The starting design is a 90-residue helical minibinder that rests against a largely helical face of its target, a lysozyme from Gammaproteobacteria.

Target sequence: MLRIDVRDAEACISANVNVPLTQNQFDALVSFIFNLGCGHFSTSTLLRKLNARDYSGAAEEFPRWVKAGGIIMPGLVRRRQYEYELL

Starting binder: SKRRQRRMKELLELLIRYQDDPERASIIAQEIFALIFEGEDEDLEVFFREAEKALKKVTNKTARGYIHIFLFILDVRIPEMKERQAAAAQ

Predicted complex (target, then binder):
């Protein structure tokens, strides 16, 4: 398992997110960080929009990750996620 | 519309069924995202309830992640809708 644990995702959110989150929003970010890692999240357009209080803009970023090949397992990315790498 | 609401129920049932099939679950999730963004004010609370029901039935971590993201989006749109409705009532 190459995913970070829940505490690592929670720490990532605490360190990077500067705006209020509902429980559903928090859980969505935990899942995002689980799959992509804190480094990728911390530099994401999603985070930038979220910290600008642009919740709608941040929400629109999620489909780009799913469309590019779903929530990512490292071994699958190279074979099934060509569209993601072209983004 | 009732058509979009019925389609959402169908898509969420498919996500539950195929939660352990990453390729199929990803495709289903993309259709749900499109439907949520196309949804009108009248659809949003039904979408929310159906997503919550699905979350209780899904154990696969990736599929649960999709549903949490659906709820993130709805937690943005539903309060905005209610603010517009409250403003219009004044």
């Amino acid at each position: 398992m190459l995913r970070i644990d829940v505490r690592d995702a929670e720490a990532c959110i605490s360190a990077n997110v500067n705006v209020p989150l509902t429980q559903n929003q928090f859980d969505a970010l935990v899942s995002f960080i689980f799959n992509l890692g804190c480094g990728h999240f911390s530099t994401s357009t999603l985070l930038r929009k979220l910290n600008a209080r642009d919740y709608s803009g941040a929400a629109e970023e999620f489909p780009r990750w799913v469309k590019a090949g779903g929530i990512i397992m490292p071994g699958l990315v190279r074979r099934r996620q060509y569209e993601y790498e072209l983004l | 519309s009732k058509r979009r609401q019925r389609r959402m129920k169908e898509l969420l049932e498919l996500l539950i069924r195929y939660q352990d099939d990453p390729e199929r679950a990803s495709i289903i999730a993309q259709e749900i995202f499109a439907l949520i963004f196309e949804g009108e004010d009248e659809d949003l609370e039904v979408f929310f309830r159906e997503a919550e029901k699905a979350l209780k039935k899904v154990t696969n971590k990736t599929a649960r992640g999709y549903i949490h993201i659906f709820l993130f989006i709805l937690d943005v749109r539903i309060p905005e809708m209610k603010e517009r409705q409250a403003a219009a009532a004044q």

All structures and outcomes here are computed, with each effect drawn from comparing predicted interfaces rather than from measurement.

The binder's second helix lays Gln30, Phe33 and Phe37 along the target's Glu60, Pro63, Val66 and Lys67. Its fourth helix touches the target through Tyr66, His68, Ile69, Leu71, Phe72, Asp75, Val76 and Glu80. Each round mutates the baseline, meaning the best binder so far, and is compared with it.

Q: In round 1, what comes of changing phenylalanine 72 to tyrosine?

A: The result is a large predicted loss. Phe72 nestles among the target's Gln25, Ala28, Ala59 and Phe62, while the tyrosine variant cannot be placed reliably. The added hydroxyl may lack room or a hydrogen-bond partner in this mostly nonpolar pocket. The baseline stands.

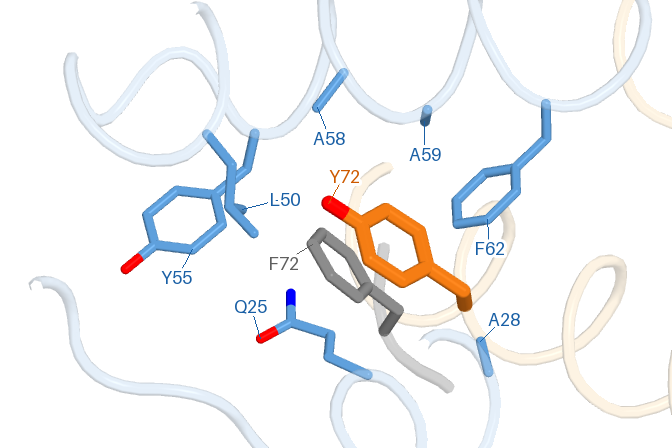
Phenylalanine 72 to tyrosine near the target's Gln25, Ala28, Ala59 and Phe62, with the old side chain gray, the new one orange and target residues blue. Here and below, any dashes link polar atoms that lie close in one sampled model; the text goes by what most predictions agree on, which may be fewer bonds.

Q: How does histidine 68 to isoleucine fare in round 2?

A: Predicted affinity falls sharply. His68 lies against the target's Asp27 and Ala28, and with isoleucine the model finds no dependable arrangement. A branched hydrocarbon may suit the charged aspartate less well than a flat, polar ring does. His68 stays.

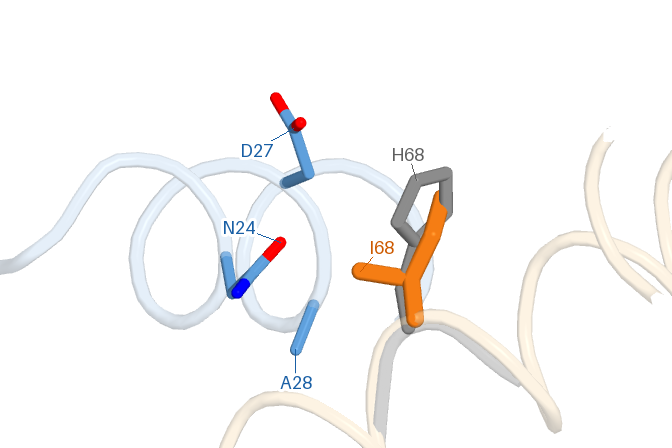
Histidine 68 to isoleucine beside the target's Asp27 and Ala28, with the variant laid onto the earlier pose.

Q: Round 3 changes glutamine 30 to histidine. What follows?

A: Predicted binding is about the same. Gln30 touches the target's Val66 and Lys67, but histidine keeps only Val66. The binder shifts, and its Thr62 gains a hydrogen bond to the target's Asn35, perhaps offsetting the lost contact. The mutation is not kept.

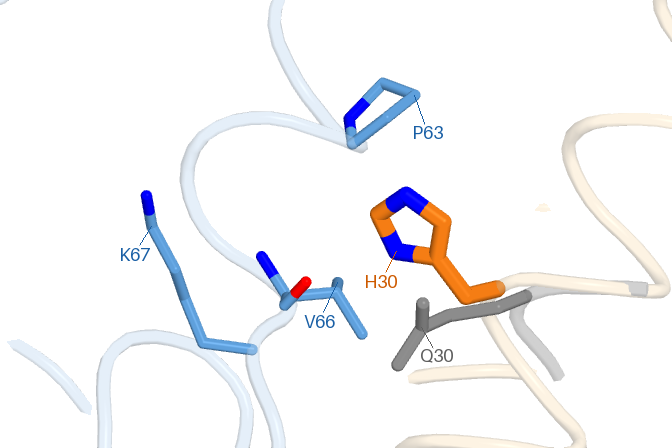
Glutamine 30 to histidine near the target's Pro63, Val66 and Lys67.

Q: What does phenylalanine 72 to threonine do in round 4?

A: It is strongly disfavored by the calculation. The ring's contacts with the target's Gln25, Ala28, Ala59 and Phe62 give way to an uncertain placement. Threonine is short and partly polar, so it probably leaves the pocket unfilled. Phe72 remains.

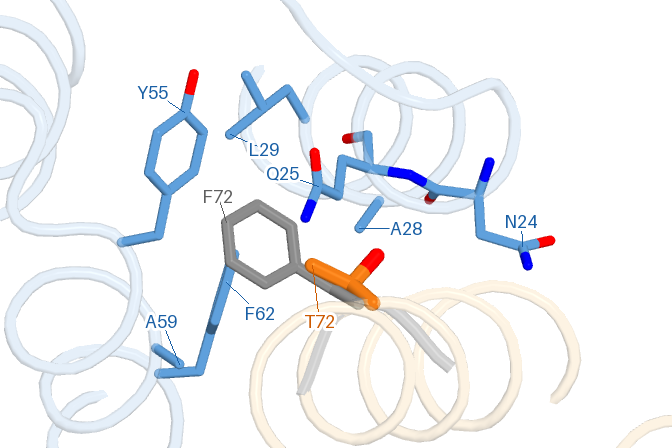
Phenylalanine 72 to threonine among the target's Gln25, Ala28, Ala59 and Phe62, with the variant laid onto the earlier pose.

Q: And phenylalanine 72 to leucine, in round 5?

A: This is predicted to impair binding severely, again without a trustworthy pose. Leucine is hydrophobic but lacks the ring's reach and flat face, which suggests that the pocket by the target's Ala28 and Phe62 selects for shape as well. The baseline is unchanged.

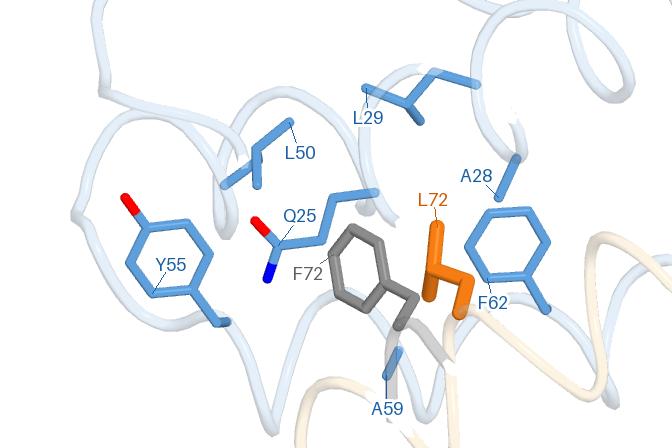
Phenylalanine 72 to leucine near the target's Gln25, Ala28, Ala59 and Phe62.

Q: What is the effect of leucine 71 to asparagine in round 6?

A: Predicted affinity falls. Leu71 leans on the target's Asn24, whereas asparagine only grazes it and the binder shifts. Even a polar target residue offers surface to pack against, which leucine seems to cover better. Leu71 is retained.

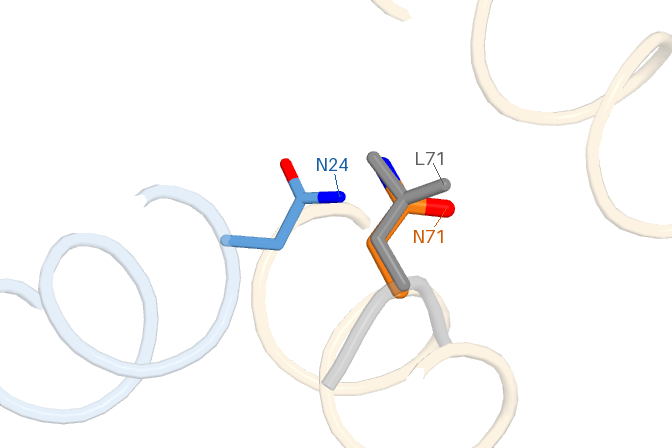
Leucine 71 to asparagine beside the target's Asn24.

Q: Round 7 takes isoleucine 69 to phenylalanine. What happens?

A: The mutation brings a large predicted gain. Ile69 reaches only the target's Phe62, while the ring spans Ala28, Phe32, Phe62, Val66 and Ile71, apparently filling a hydrophobic hollow. As the pose adjusts, the binder's Gln30 hydrogen-bonds to the target's backbone at Pro63 and Val66, and its Phe33 meets the target's Phe62. This becomes the baseline.

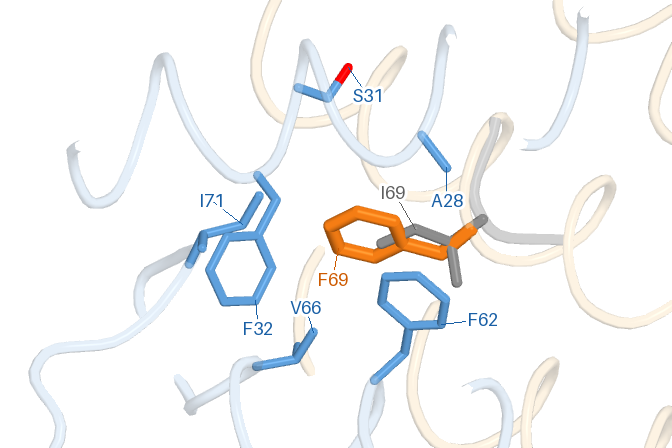
Isoleucine 69 to phenylalanine among the target's Ala28, Phe32, Phe62, Val66 and Ile71.

Q: Round 8 pairs tyrosine 66 to tryptophan with glutamate 80 to phenylalanine. How does the pair do?

A: Together they are predicted to diminish binding greatly. Tyr66 touches the target's Val66 and Ile71, but tryptophan keeps only Val66. Glu80's hydrogen bond to the target's Ser56 disappears, and phenylalanine finds no lasting contact in its place. The binder's Thr62 also leaves the target's Ile71. Either mutation could be responsible, and both are dropped.

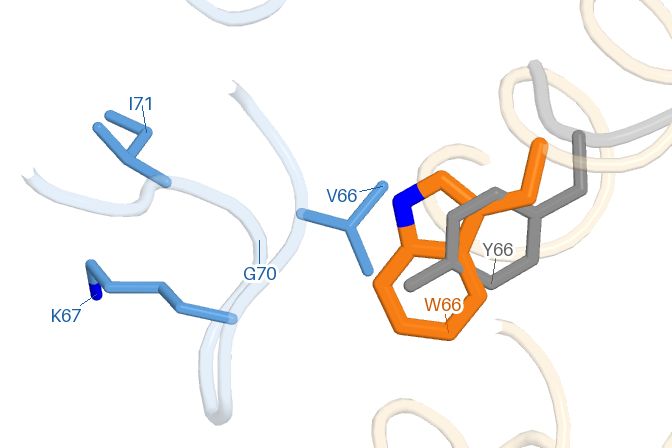
Tyrosine 66 to tryptophan near the target's Val66 and Ile71.

Q: What about glutamine 30 to leucine with alanine 34 to aspartate, in round 9?

A: The pair is predicted to improve binding. Leu30 trades glutamine's backbone hydrogen bonds for broader packing on the target's Pro63, Val66 and Lys67, a surface rich in hydrocarbon. The binder's position 34 has no steady contact before or after, and its Glu80 loses the bond to the target's Ser56. Leucine is a plausible source of the gain, but neither mutation is tested alone. Both join the baseline.

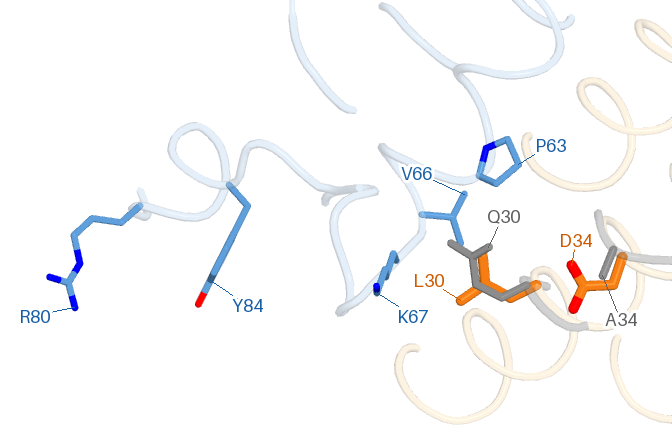
Glutamine 30 to leucine and alanine 34 to aspartate, with the target's Pro63, Val66, Lys67, Arg80 and Tyr84.

Q: In round 10, what results from aspartate 75 to phenylalanine?

A: Predicted affinity drops steeply. Asp75 both touches and hydrogen-bonds to the target's Thr22 and Asn24. Phenylalanine keeps the packing but cannot make those bonds, so this polar spot appears to need an acceptor more than bulk. Asp75 stays.

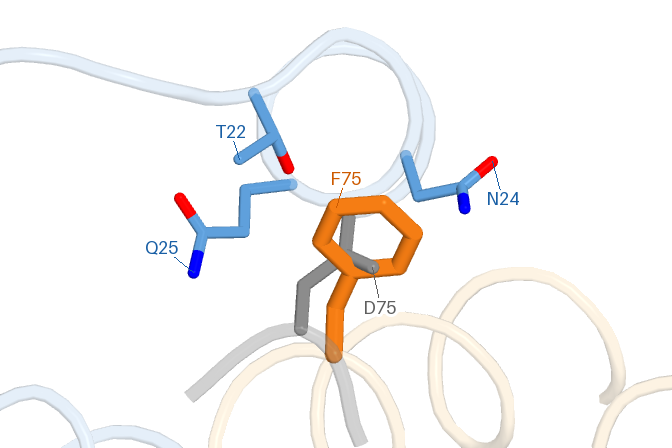
Aspartate 75 to phenylalanine beside the target's Thr22, Asn24 and Gln25.

Q: Does alanine 51 to threonine make a difference in round 11?

A: The calculation is essentially indifferent. This position, on the binder's third helix, makes no steady target contact with either side chain. The binder's Ile73 slips off the target's Ala59 at no evident cost. The baseline keeps alanine.

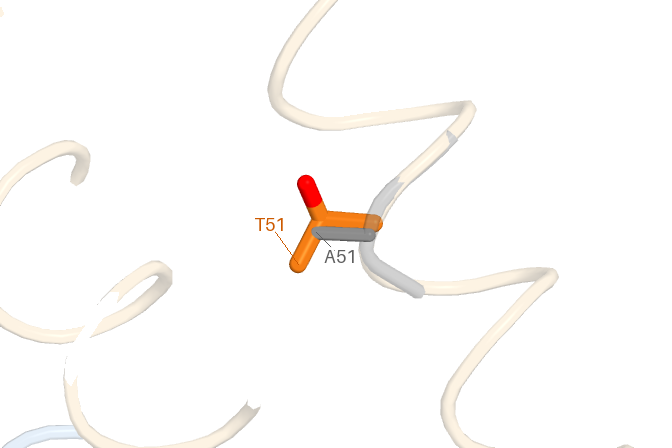
Alanine 51 to threonine, with no target residue close enough to be drawn.

Q: Round 12 changes threonine 62 to leucine. With what result?

A: Predicted affinity holds roughly level. Thr62, on the binder's fourth helix, rests on the target's Met73, while leucine merely brushes Asn35. The position seems peripheral, with little to gain from extra hydrocarbon. The mutation is set aside.

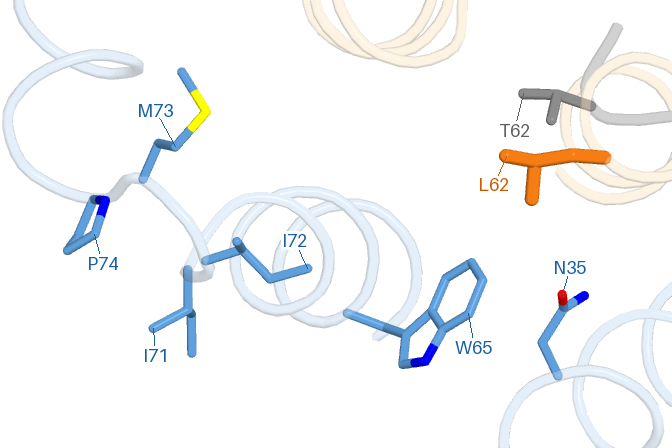
Threonine 62 to leucine near the target's Asn35 and Met73.

Q: How does phenylalanine 72 to leucine fare on the present baseline, in round 13?

A: It gives a large predicted loss. Phe72 now touches the target's Leu29 as well as Gln25, Ala28, Ala59 and Phe62, and the leucine variant again has no reliable placement. The ring at binder position 69 evidently cannot stand in for this one. Phe72 is kept.

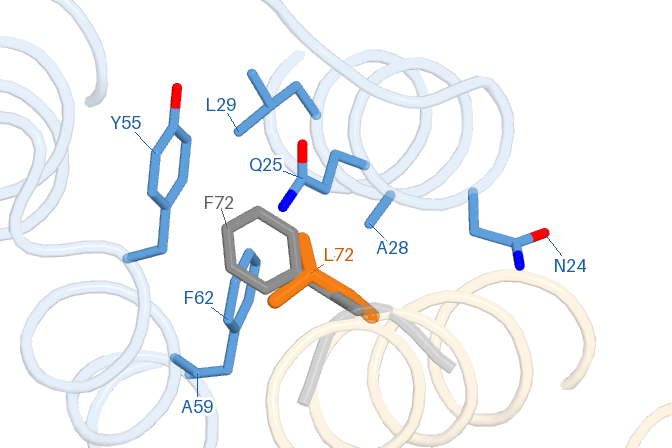
Phenylalanine 72 to leucine among the target's Gln25, Ala28, Leu29, Ala59 and Phe62.

Q: Round 14 combines phenylalanine 37 to leucine and phenylalanine 72 to alanine. What is the outcome?

A: The combination is heavily disfavored by the calculation. Phe37 covers the target's Glu60 and Pro63, while leucine scarcely reaches Glu60. Ala72 retains only the target's Gln25, and the binder moves. Earlier rounds make the emptied pocket the likelier cause, though the mutations are not separated here. Neither is adopted.

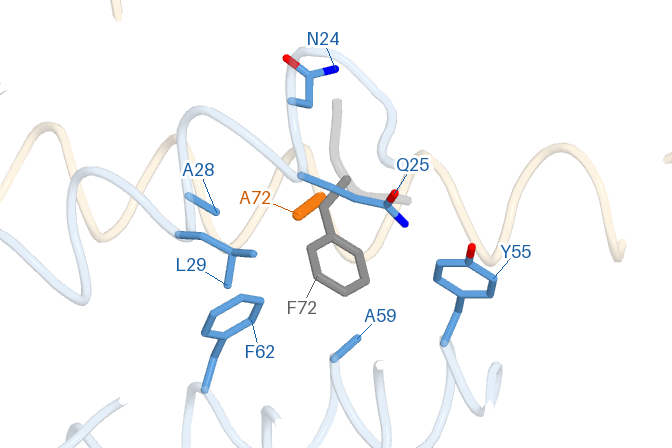
Phenylalanine 72 to alanine near the target's Gln25, Ala28, Leu29, Ala59 and Phe62.

Q: What does round 15 show for phenylalanine 69 to lysine?

A: Lysine is predicted to impair binding badly. Of the ring's contacts with the target's Ala28, Phe32, Phe62, Val66 and Ile71, only Phe62 survives. The pose shifts, parting the binder's Leu30 from the target's Pro63 and its Asp75 from packing on Thr22. A slim, charged chain is presumably a poor fit for this oily hollow. Phe69 remains.

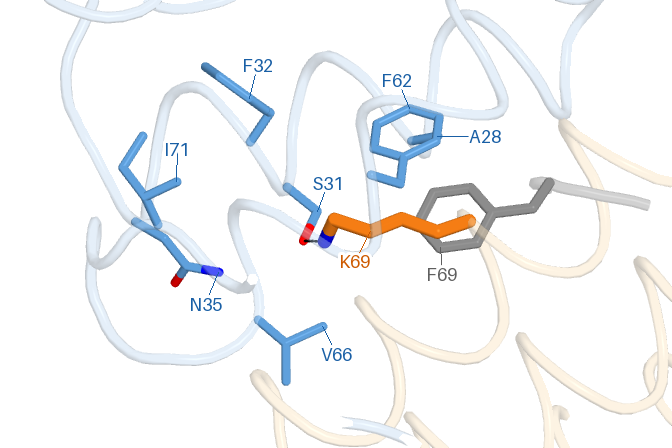
Phenylalanine 69 to lysine among the target's Ala28, Phe32, Phe62, Val66 and Ile71.

Q: In round 16, what follows from phenylalanine 37 to arginine?

A: Arginine is predicted to boost binding. Phe37 lies on the target's Glu60 and Pro63, yet arginine only skims Pro63, and the binder's Ile73 loses the target's Ala59. These contacts do not explain the gain. A positive charge near the target's Glu60 might help, but no salt bridge is seen. Arg37 enters the baseline.

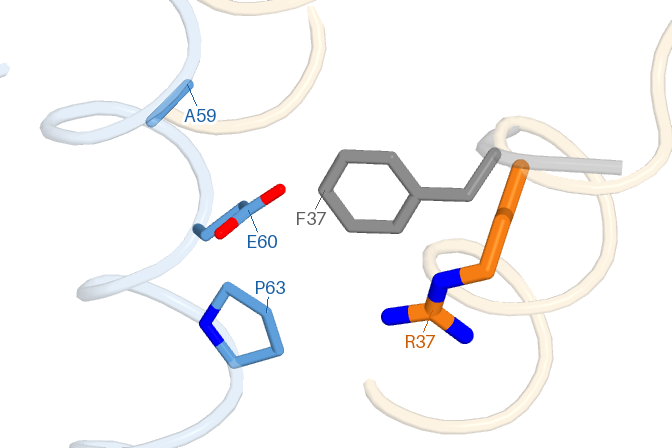
Phenylalanine 37 to arginine beside the target's Ala59, Glu60 and Pro63.

Q: Round 17 joins histidine 68 to glutamine with phenylalanine 69 to isoleucine. How does it turn out?

A: Predicted affinity falls a long way. Gln68 preserves histidine's contacts with the target's Asp27 and Ala28 and adds a hydrogen bond to Ser31. Phe69 here touches the target's Ala28, Phe32, Phe62 and Trp65, but isoleucine reaches only Phe62. New contacts from the binder's Ile27 and Phe72 to the target's Tyr82 and Leu29, respectively, do not compensate. Round 7 points to the lost ring as the likely cause, leaving glutamine's own effect unknown. Both mutations are discarded.

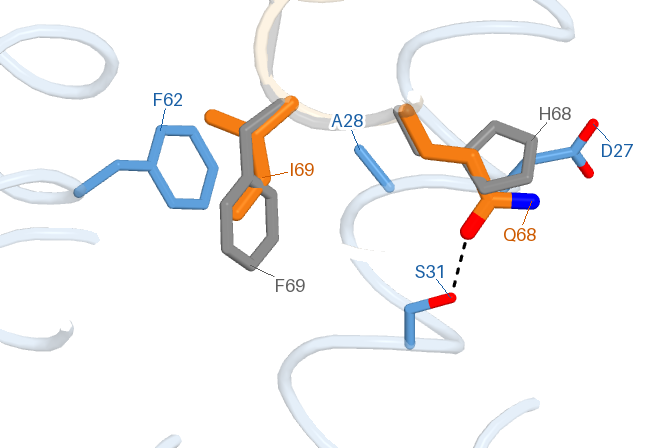
Histidine 68 to glutamine and phenylalanine 69 to isoleucine near the target's Asp27, Ala28, Ser31 and Phe62, with the old binder laid onto the new pose.

The best design overall is the baseline from round 16, carrying Leu30, Asp34, Arg37 and Phe69. Its interface is modelled with confidence, and it shows a large predicted gain over the start.

Final binder: SKRRQRRMKELLELLIRYQDDPERASIIALEIFDLIREGEDEDLEVFFREAEKALKKVTNKTARGYIHFFLFILDVRIPEMKERQAAAAQ

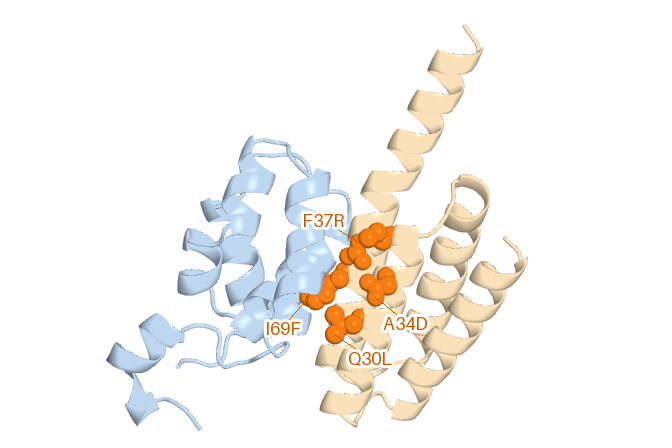
The final complex, with the target pale blue, the binder pale orange and side chains that differ from the start as orange spheres.

Above all, the predictions favor phenylalanines at binder positions 69 and 72, filling neighboring hollows around the target's Ala28 and Phe62. Isoleucine and lysine fall short at 69, as do leucine, threonine and even tyrosine at 72. Beside these rings, the calculation prefers aspartate at 75 for hydrogen bonds to the target's Thr22 and Asn24, leucine over asparagine at 71, and histidine over isoleucine at 68.

On the binder's second helix, Leu30 against the target's Val66 and Lys67 is favored, though only tested together with Asp34, and arginine is preferred to phenylalanine at 37 for reasons that remain unclear. The binder's Phe33, Tyr66 and Val76 add packing but are never varied alone, while positions 51 and 62 tolerate the swaps tried. What the predictions most discourage is shrinking either central ring, putting polar groups in their place, or replacing the polar side chains at 68 and 75 with hydrocarbon.